# Antibody contacts on a hydrophobic, charge-flanked surface of YajD

One surface of the putative HNH nuclease YajD from *Clostridium perfringens* poses a mixed chemical problem. Its loops present nonpolar side chains among backbone groups that need hydrogen-bond partners, and both acidic and basic residues lie nearby. A binder must cover the greasy parts without stranding polar groups or bringing like charges together. Every structure and outcome described here comes from computation, and no binding has been measured.

The target sequence is: MIYTICGKCGDKIKVGTKCERCTKEAYRQYKHYRKDKREQQFYANNQWKTLSEIIKRRYLGMCLNCWDKGIIEMCTTTHHIIELKEDWNRRLDKDNLIPLCTRCHQKIHNEYKNNKAIEQARLRDILKKYKETYKL

The starting binder is an antibody Fv: VH: EVQLQQSGAELVKPGASVKLSCTASGFTFTDTPFHWVKQRPEQGLEWIGRIVSEDGNTRYDPKFQGKATITADTSSNSAYLQVSSLTSEDTAVYYCARIERGRPAYGYWGQGTSVTVSS VL: DIQMTQTTSSLSASLGDRVTISCRASQDIYKLLNWYQQKPDGTVKLLIYYADRLDSGVPSRFSGSGSGTDYSLTISNLEQEDVATYFCQQVLPFPSTFGGGTKLEIK

Numbering runs sequentially along each chain, without an antibody numbering scheme. Binder residues are marked heavy or light, and all others belong to the target.

In the starting model, target I72 is surrounded by heavy I99 and light V91, L92 and F94, while its neighbor I71 meets heavy P33 and V52. Heavy R50 and R59 form salt bridges with E73, and heavy D55 pairs with R103. Light L32 and Y50 cover L60, and light R53 hydrogen-bonds to the backbone of T133 and Y134. This design serves as the current lead until a candidate outscores it.

## Light L92F

Light L92F is predicted to be harmful. The original CDR-L3 leucine rests against target M62 and I72, whereas the phenylalanine candidate cannot be placed reliably on the target. A flat, rigid ring may suit these side chains less well than a branched aliphatic group does.

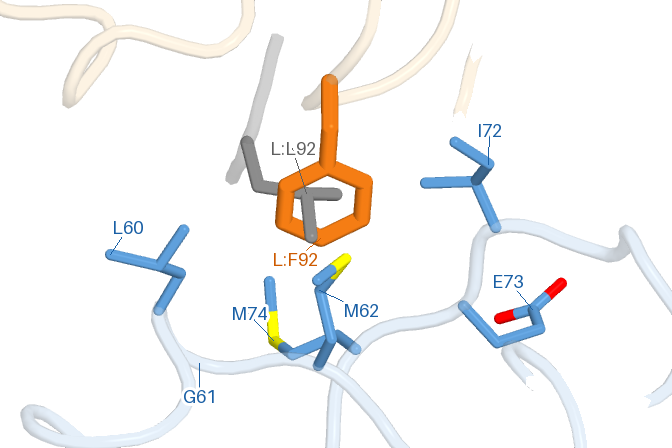
Light L92F near target M62 and I72, with the old side chain gray, the new one orange and target residues blue, as in all close-ups. Throughout, dashed lines are the polar contacts of just the one model drawn; only those that persist from model to model count as bonds in the text.

## Heavy R50Y/light L92F

The pair heavy R50Y/light L92F scores below the current lead. Tyrosine removes the positive charge that heavy R50, in CDR-H2, offers to target E73, and the binding mode is again uncertain. Since light L92F is unfavorable alone, the cost of losing the arginine cannot be judged.

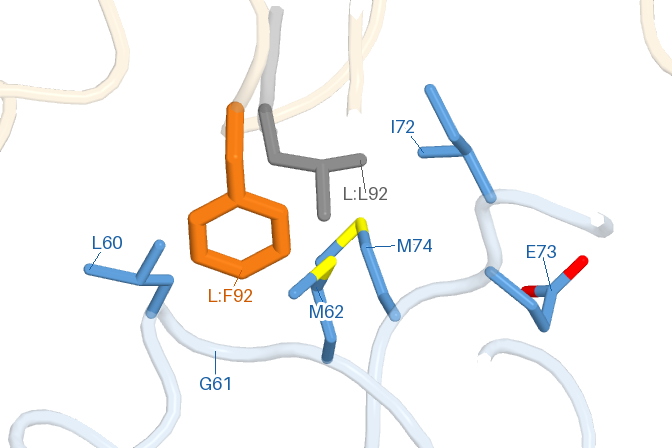
Light L92F near target M62 and I72, with the variant laid onto the earlier design's pose.

## Heavy G102D/light Y30G

With heavy G102D/light Y30G, predicted binding is weaker. In the current lead, heavy G102 in CDR-H3 hydrogen-bonds through its backbone to target Y134, and light Y30 in CDR-L1 leans on R57. The substitutions add an acid at one site and strip a ring from the other. No dependable complex emerges, and either could be responsible.

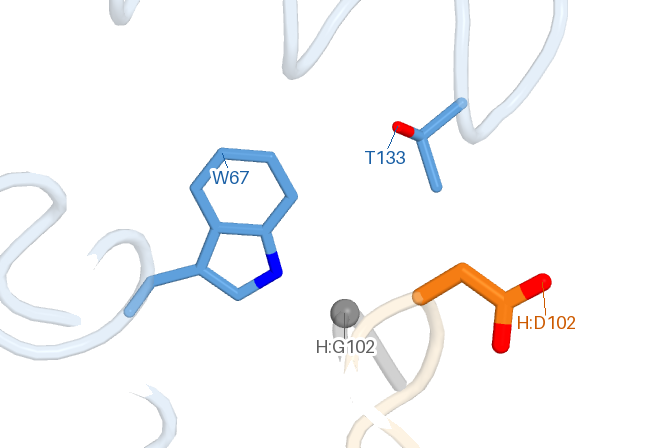
Heavy G102D beside target W67 and T133.

## Light F94L

Light F94L brings a predicted loss. The CDR-L3 phenylalanine spans target I72, E73 and M74, but with leucine the docking is unresolved. Leucine is also hydrophobic, so the broad face of the ring may be what matters.

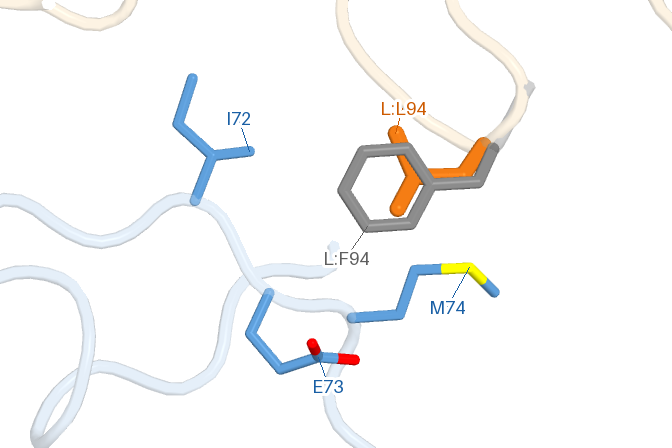
Light F94L near target I72, E73 and M74, with the variant laid onto the earlier design's pose.

## Light F94W

The modelled interface deteriorates with light F94W. Tryptophan offers the same target segment a larger aromatic surface, yet yields no trustworthy arrangement. Together with the leucine result, this suggests a preference for a six-membered ring.

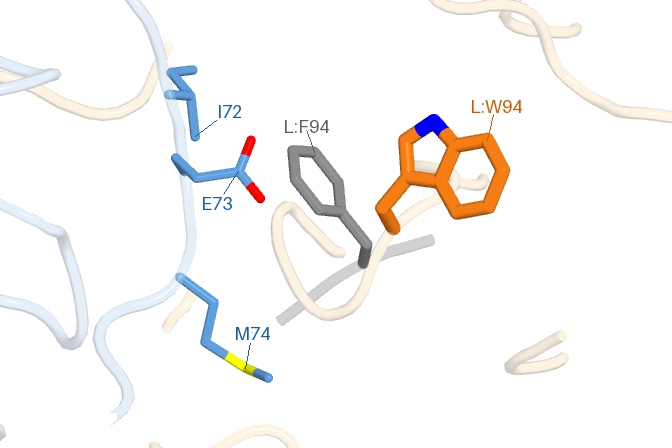
Light F94W beside target I72, E73 and M74.

## Heavy P33L/R50E

Heavy P33L/R50E is predicted to be harmful. The first substitution replaces the compact CDR-H1 proline against target I71, and the second turns a salt-bridge partner of E73 into another acid. Repulsion is a plausible cause, although the complex is too uncertain to show it and the leucine may also contribute.

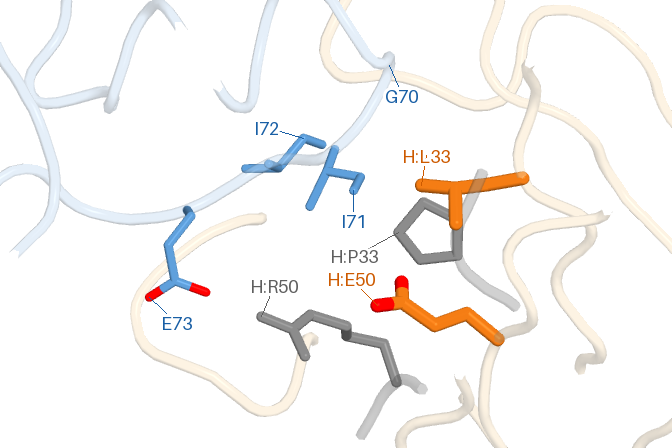
Heavy P33L/R50E near target I71 and E73.

## Light Y50F/L92V

Light Y50F/L92V scores below the current lead. The CDR-L2 ring against target L60 loses its hydroxyl, while the side chain reaching M62 and I72 becomes shorter. Both changes are conservative, yet the Fv finds no convincing position, and their effects cannot be separated.

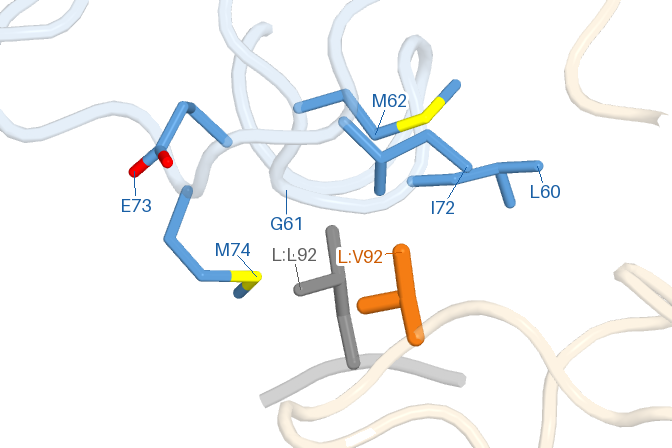
Light L92V near target M62 and I72.

## Heavy D55S/R59N

For heavy D55S/R59N, the result is a predicted loss. These CDR-H2 residues originally form salt bridges with target R103 and E73, respectively. Serine and asparagine can hydrogen-bond but carry no charge, which may explain why the candidate lacks a well-defined binding mode.

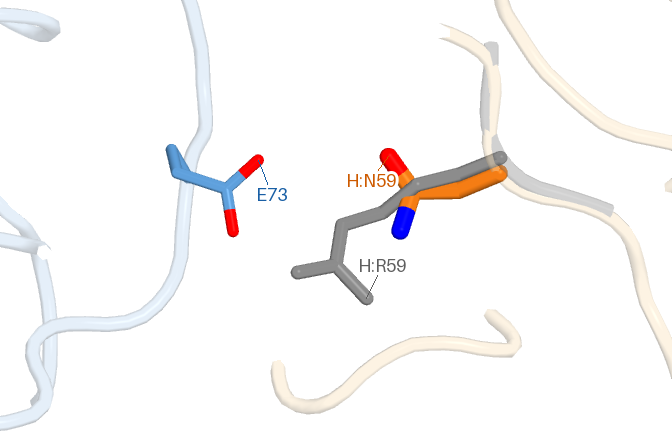
Heavy R59N near target E73, with the variant laid onto the earlier design's pose.

## Heavy R59L

Predicted binding is also weaker with heavy R59L. Leucine cannot replace the arginine's salt bridge to target E73, and the docking remains doubtful. This single substitution suggests that heavy R59 matters even when heavy R50 is available to the same glutamate.

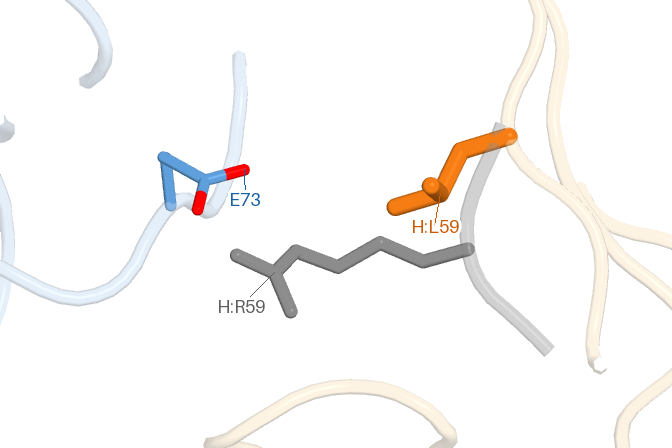
Heavy R59L beside target E73.

## Heavy I99T

Heavy I99T produces a large predicted gain. The CDR-H3 isoleucine makes only a nonpolar contact with target I72. Threonine, also β-branched, keeps that contact and adds a hydrogen bond to the backbone of G70, apparently satisfying a polar group beside the hydrophobic patch.

The changes extend beyond this position. Heavy D55 gains a salt bridge with target K107, heavy N57 meets R103, and heavy G102 forms a backbone-to-backbone hydrogen bond with W67. This candidate becomes the current lead.

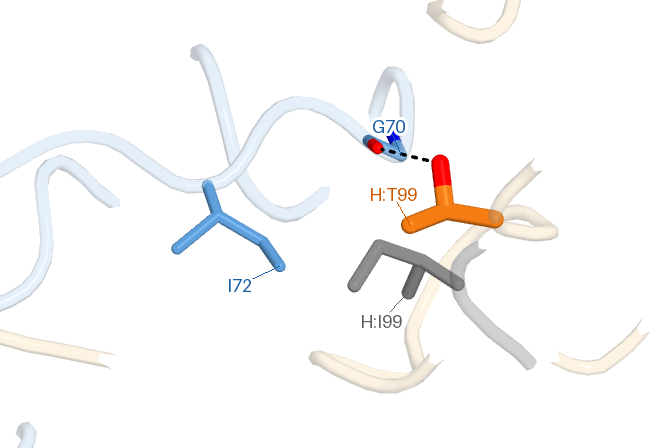
Heavy I99T beside target G70 and I72.

## Heavy T99D/light P93E

With heavy T99D/light P93E, the modelled interface deteriorates sharply. Aspartate replaces the threonine that engages target G70 and I72, and glutamate replaces a CDR-L3 proline touching M74. No reliable placement survives. Carboxylates are costly to bury against nonpolar groups, and aspartate lacks threonine's hydrogen-bond donor, but neither substitution is tested alone.

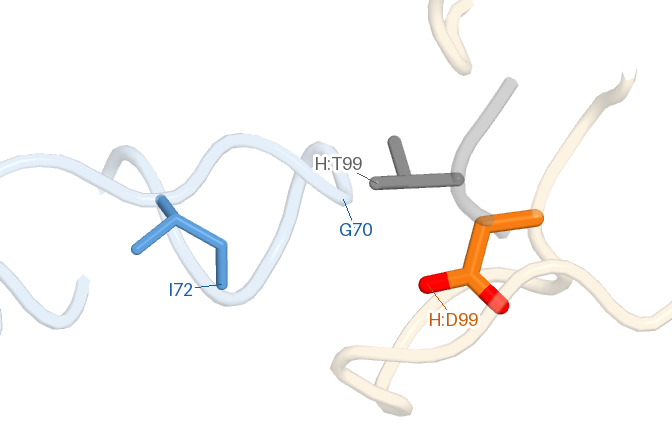
Heavy T99D beside target G70 and I72.

## Heavy P104L

Heavy P104L scores below the current lead. Leucine preserves the CDR-H3 proline's contacts with target M62 and I72 and also reaches W67, while light F94 picks up I72. However, heavy G102 loses its backbone hydrogen bonding to W67, and heavy D55 parts from K107. Proline probably holds the loop in a shape worth more than the extra nonpolar contact.

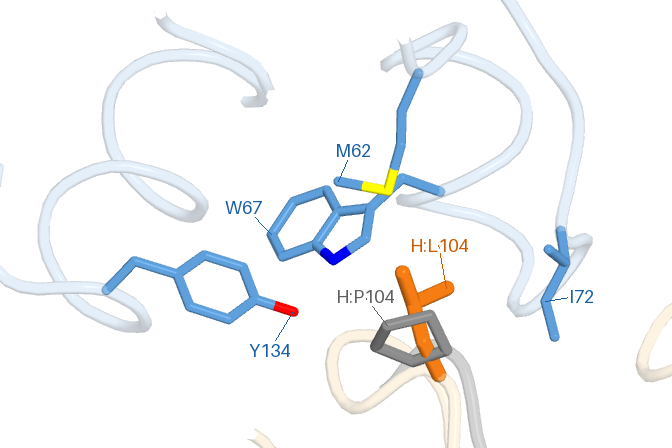
Heavy P104L among target M62, W67, I72 and Y134.

## Heavy G102R/light F94Y

Heavy G102R/light F94Y is predicted to be helpful. The arginine retains glycine's backbone hydrogen bonding to target W67, lies along W67, D68 and K129, and forms a salt bridge with D68. Light F94, which touches E73 in the current lead, gives way to a tyrosine that rests on I72 and hydrogen-bonds to its backbone.

Each substitution adds a plausible polar interaction, and tyrosine keeps the six-membered ring, but the gain cannot be assigned to either. Both are carried forward with heavy I99T as the current lead.

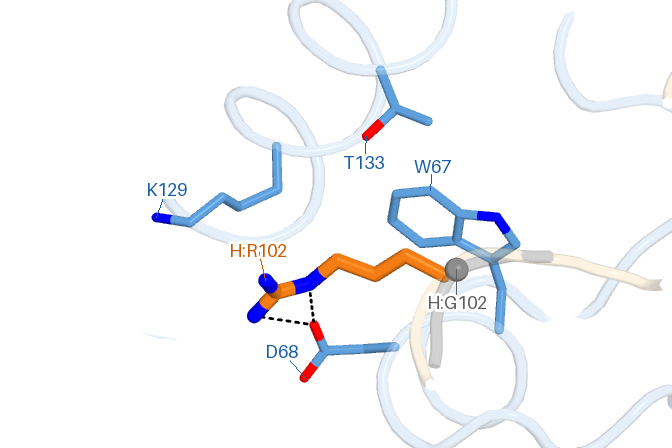
Heavy G102R among target W67, D68, K129 and T133.

## Heavy N57Y/light L32F

Heavy N57Y/light L32F weakens predicted binding. Both larger side chains keep their partners: target R103 for the CDR-H2 residue, and L60 and M62 for the CDR-L1 residue. Elsewhere, light Y50 leaves Y134, light R53 loses its hydrogen bonds to the backbone of T133 and Y134, and heavy R102 approaches the like charge of K129. The added bulk may shift the Fv enough to loosen CDR-L2.

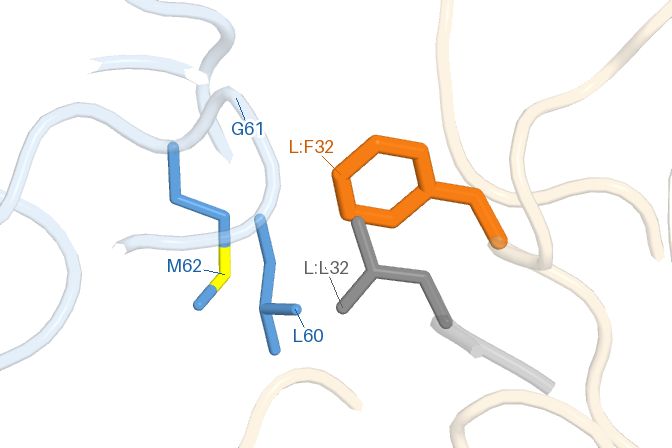
Light L32F beside target L60, G61 and M62.

## Light L92F/S96R

A large predicted loss follows light L92F/S96R. In the current lead, light L92 covers target I72, E73 and M74, whereas phenylalanine reaches only M74. Light S96 in CDR-L3 has no consistent target contact, and arginine merely grazes I72.

CDR-H3 also suffers. Heavy T99 loses contact with target I72, heavy P104 leaves M62, and heavy R102 gives up a backbone hydrogen bond to W67 while nearing K129. This candidate alone cannot show which substitution is responsible.

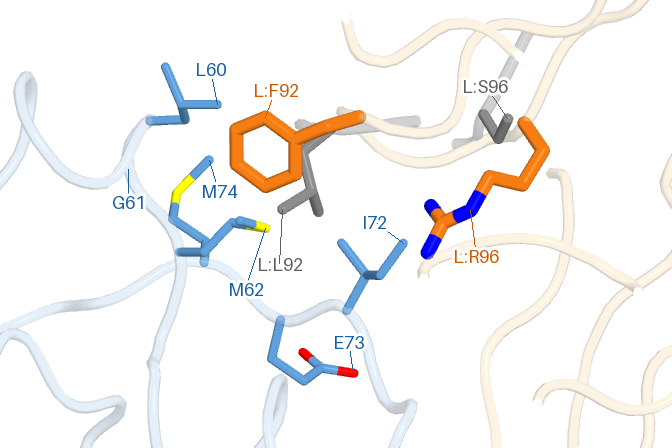
Light L92F/S96R near target M62, I72, E73 and M74.

## Light S96R

On its own, light S96R scores far below the current lead. Unlike serine, the arginine reaches target I72, but heavy T99, R102 and P104 lose the same contacts as in the preceding candidate. Heavy R102 pairs with target D125 and light Y30 meets L60, though light R53 comes close to the like-charged K135.

Arginine is thus sufficient for the disruption. Its long, charged side chain probably crowds the space around I72 and displaces CDR-H3.

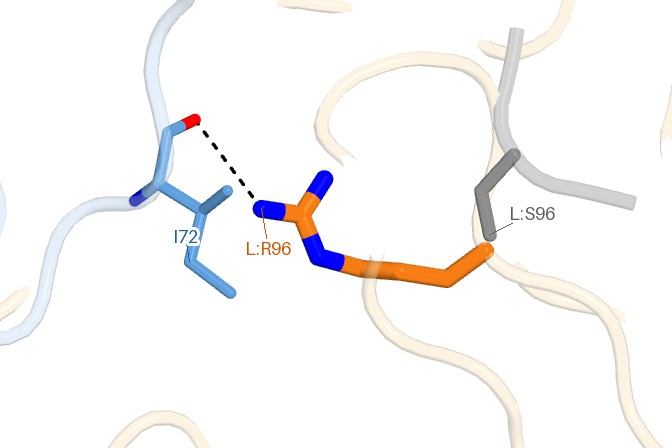
Light S96R beside target I72.

## Light L32F/L92F

Light L32F/L92F is predicted to be harmful. Each ring keeps its leucine's contacts and extends them, light F32 to target Y134 and light F92 to M62. Yet heavy T99 loses I72, and light R53 loses both its side-by-side contact and its hydrogen bond with Y134. The rings seem to gain surface at the expense of existing interactions, although their separate contributions are unknown.

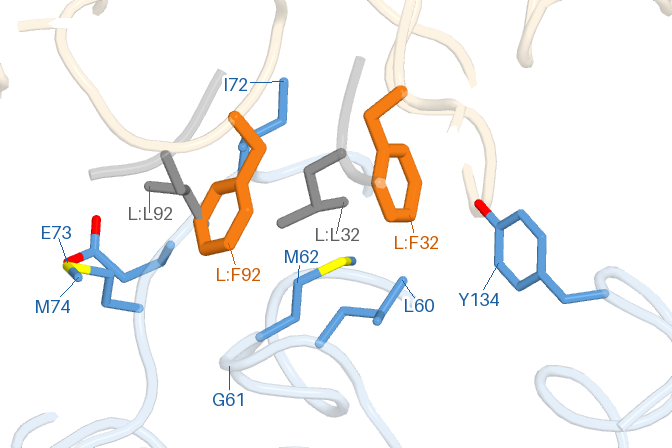
Light L32F/L92F near target L60, M62, I72, M74 and Y134.

## Heavy I99T/G102R and light F94Y together

The best design overall carries heavy I99T/G102R and light F94Y. It scores far above the starting Fv, although confidence in its predicted interface is only moderate.

Its sequence is: VH: EVQLQQSGAELVKPGASVKLSCTASGFTFTDTPFHWVKQRPEQGLEWIGRIVSEDGNTRYDPKFQGKATITADTSSNSAYLQVSSLTSEDTAVYYCARTERRRPAYGYWGQGTSVTVSS VL: DIQMTQTTSSLSASLGDRVTISCRASQDIYKLLNWYQQKPDGTVKLLIYYADRLDSGVPSRFSGSGSGTDYSLTISNLEQEDVATYFCQQVLPYPSTFGGGTKLEIK

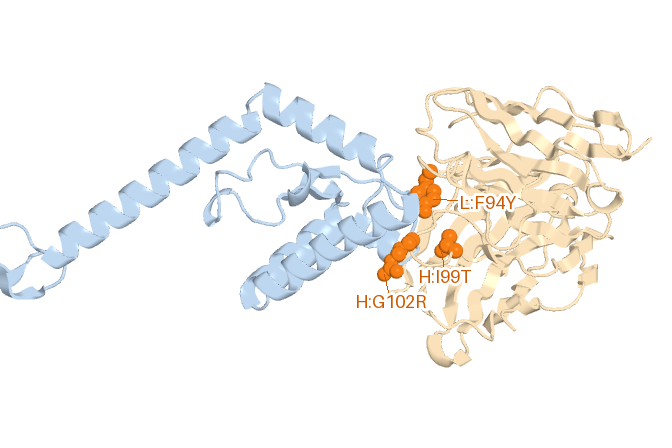
The final complex, with the target pale blue, the binder pale orange and side chains that differ from the start shown as orange spheres.

## What the target asks of a binder

The predictions favor a close-fitting nonpolar surface around target M62, I71 and I72, supplied by heavy P33, V52 and P104 and light V91 and L92. Within it, they favor side chains that also hydrogen-bond to the target backbone. Threonine at heavy 99, engaging G70, is the best-supported example. Tyrosine at light 94, engaging I72, is supported only in combination with heavy G102R.

Around this center, the models favor complementary charges: arginines at heavy 50 and 59 for target E73, arginines at heavy 101 and 102 for D68, and aspartate at heavy 55 for R103. On the other flank, light L32 and Y50 cover L60, while light R53 holds the backbone of T133 and Y134.

The predictions argue against arginine at light 96, leucine at heavy 59 or 104, phenylalanine at light 92, and leucine or tryptophan at light 94. With less certainty, because they occur only in paired substitutions, they also disfavor a ring at light 32 and acids at heavy 50, 99 and 102 or light 93. Extra nonpolar contact tends to be a poor trade here when it costs hydrogen bonds to the target backbone.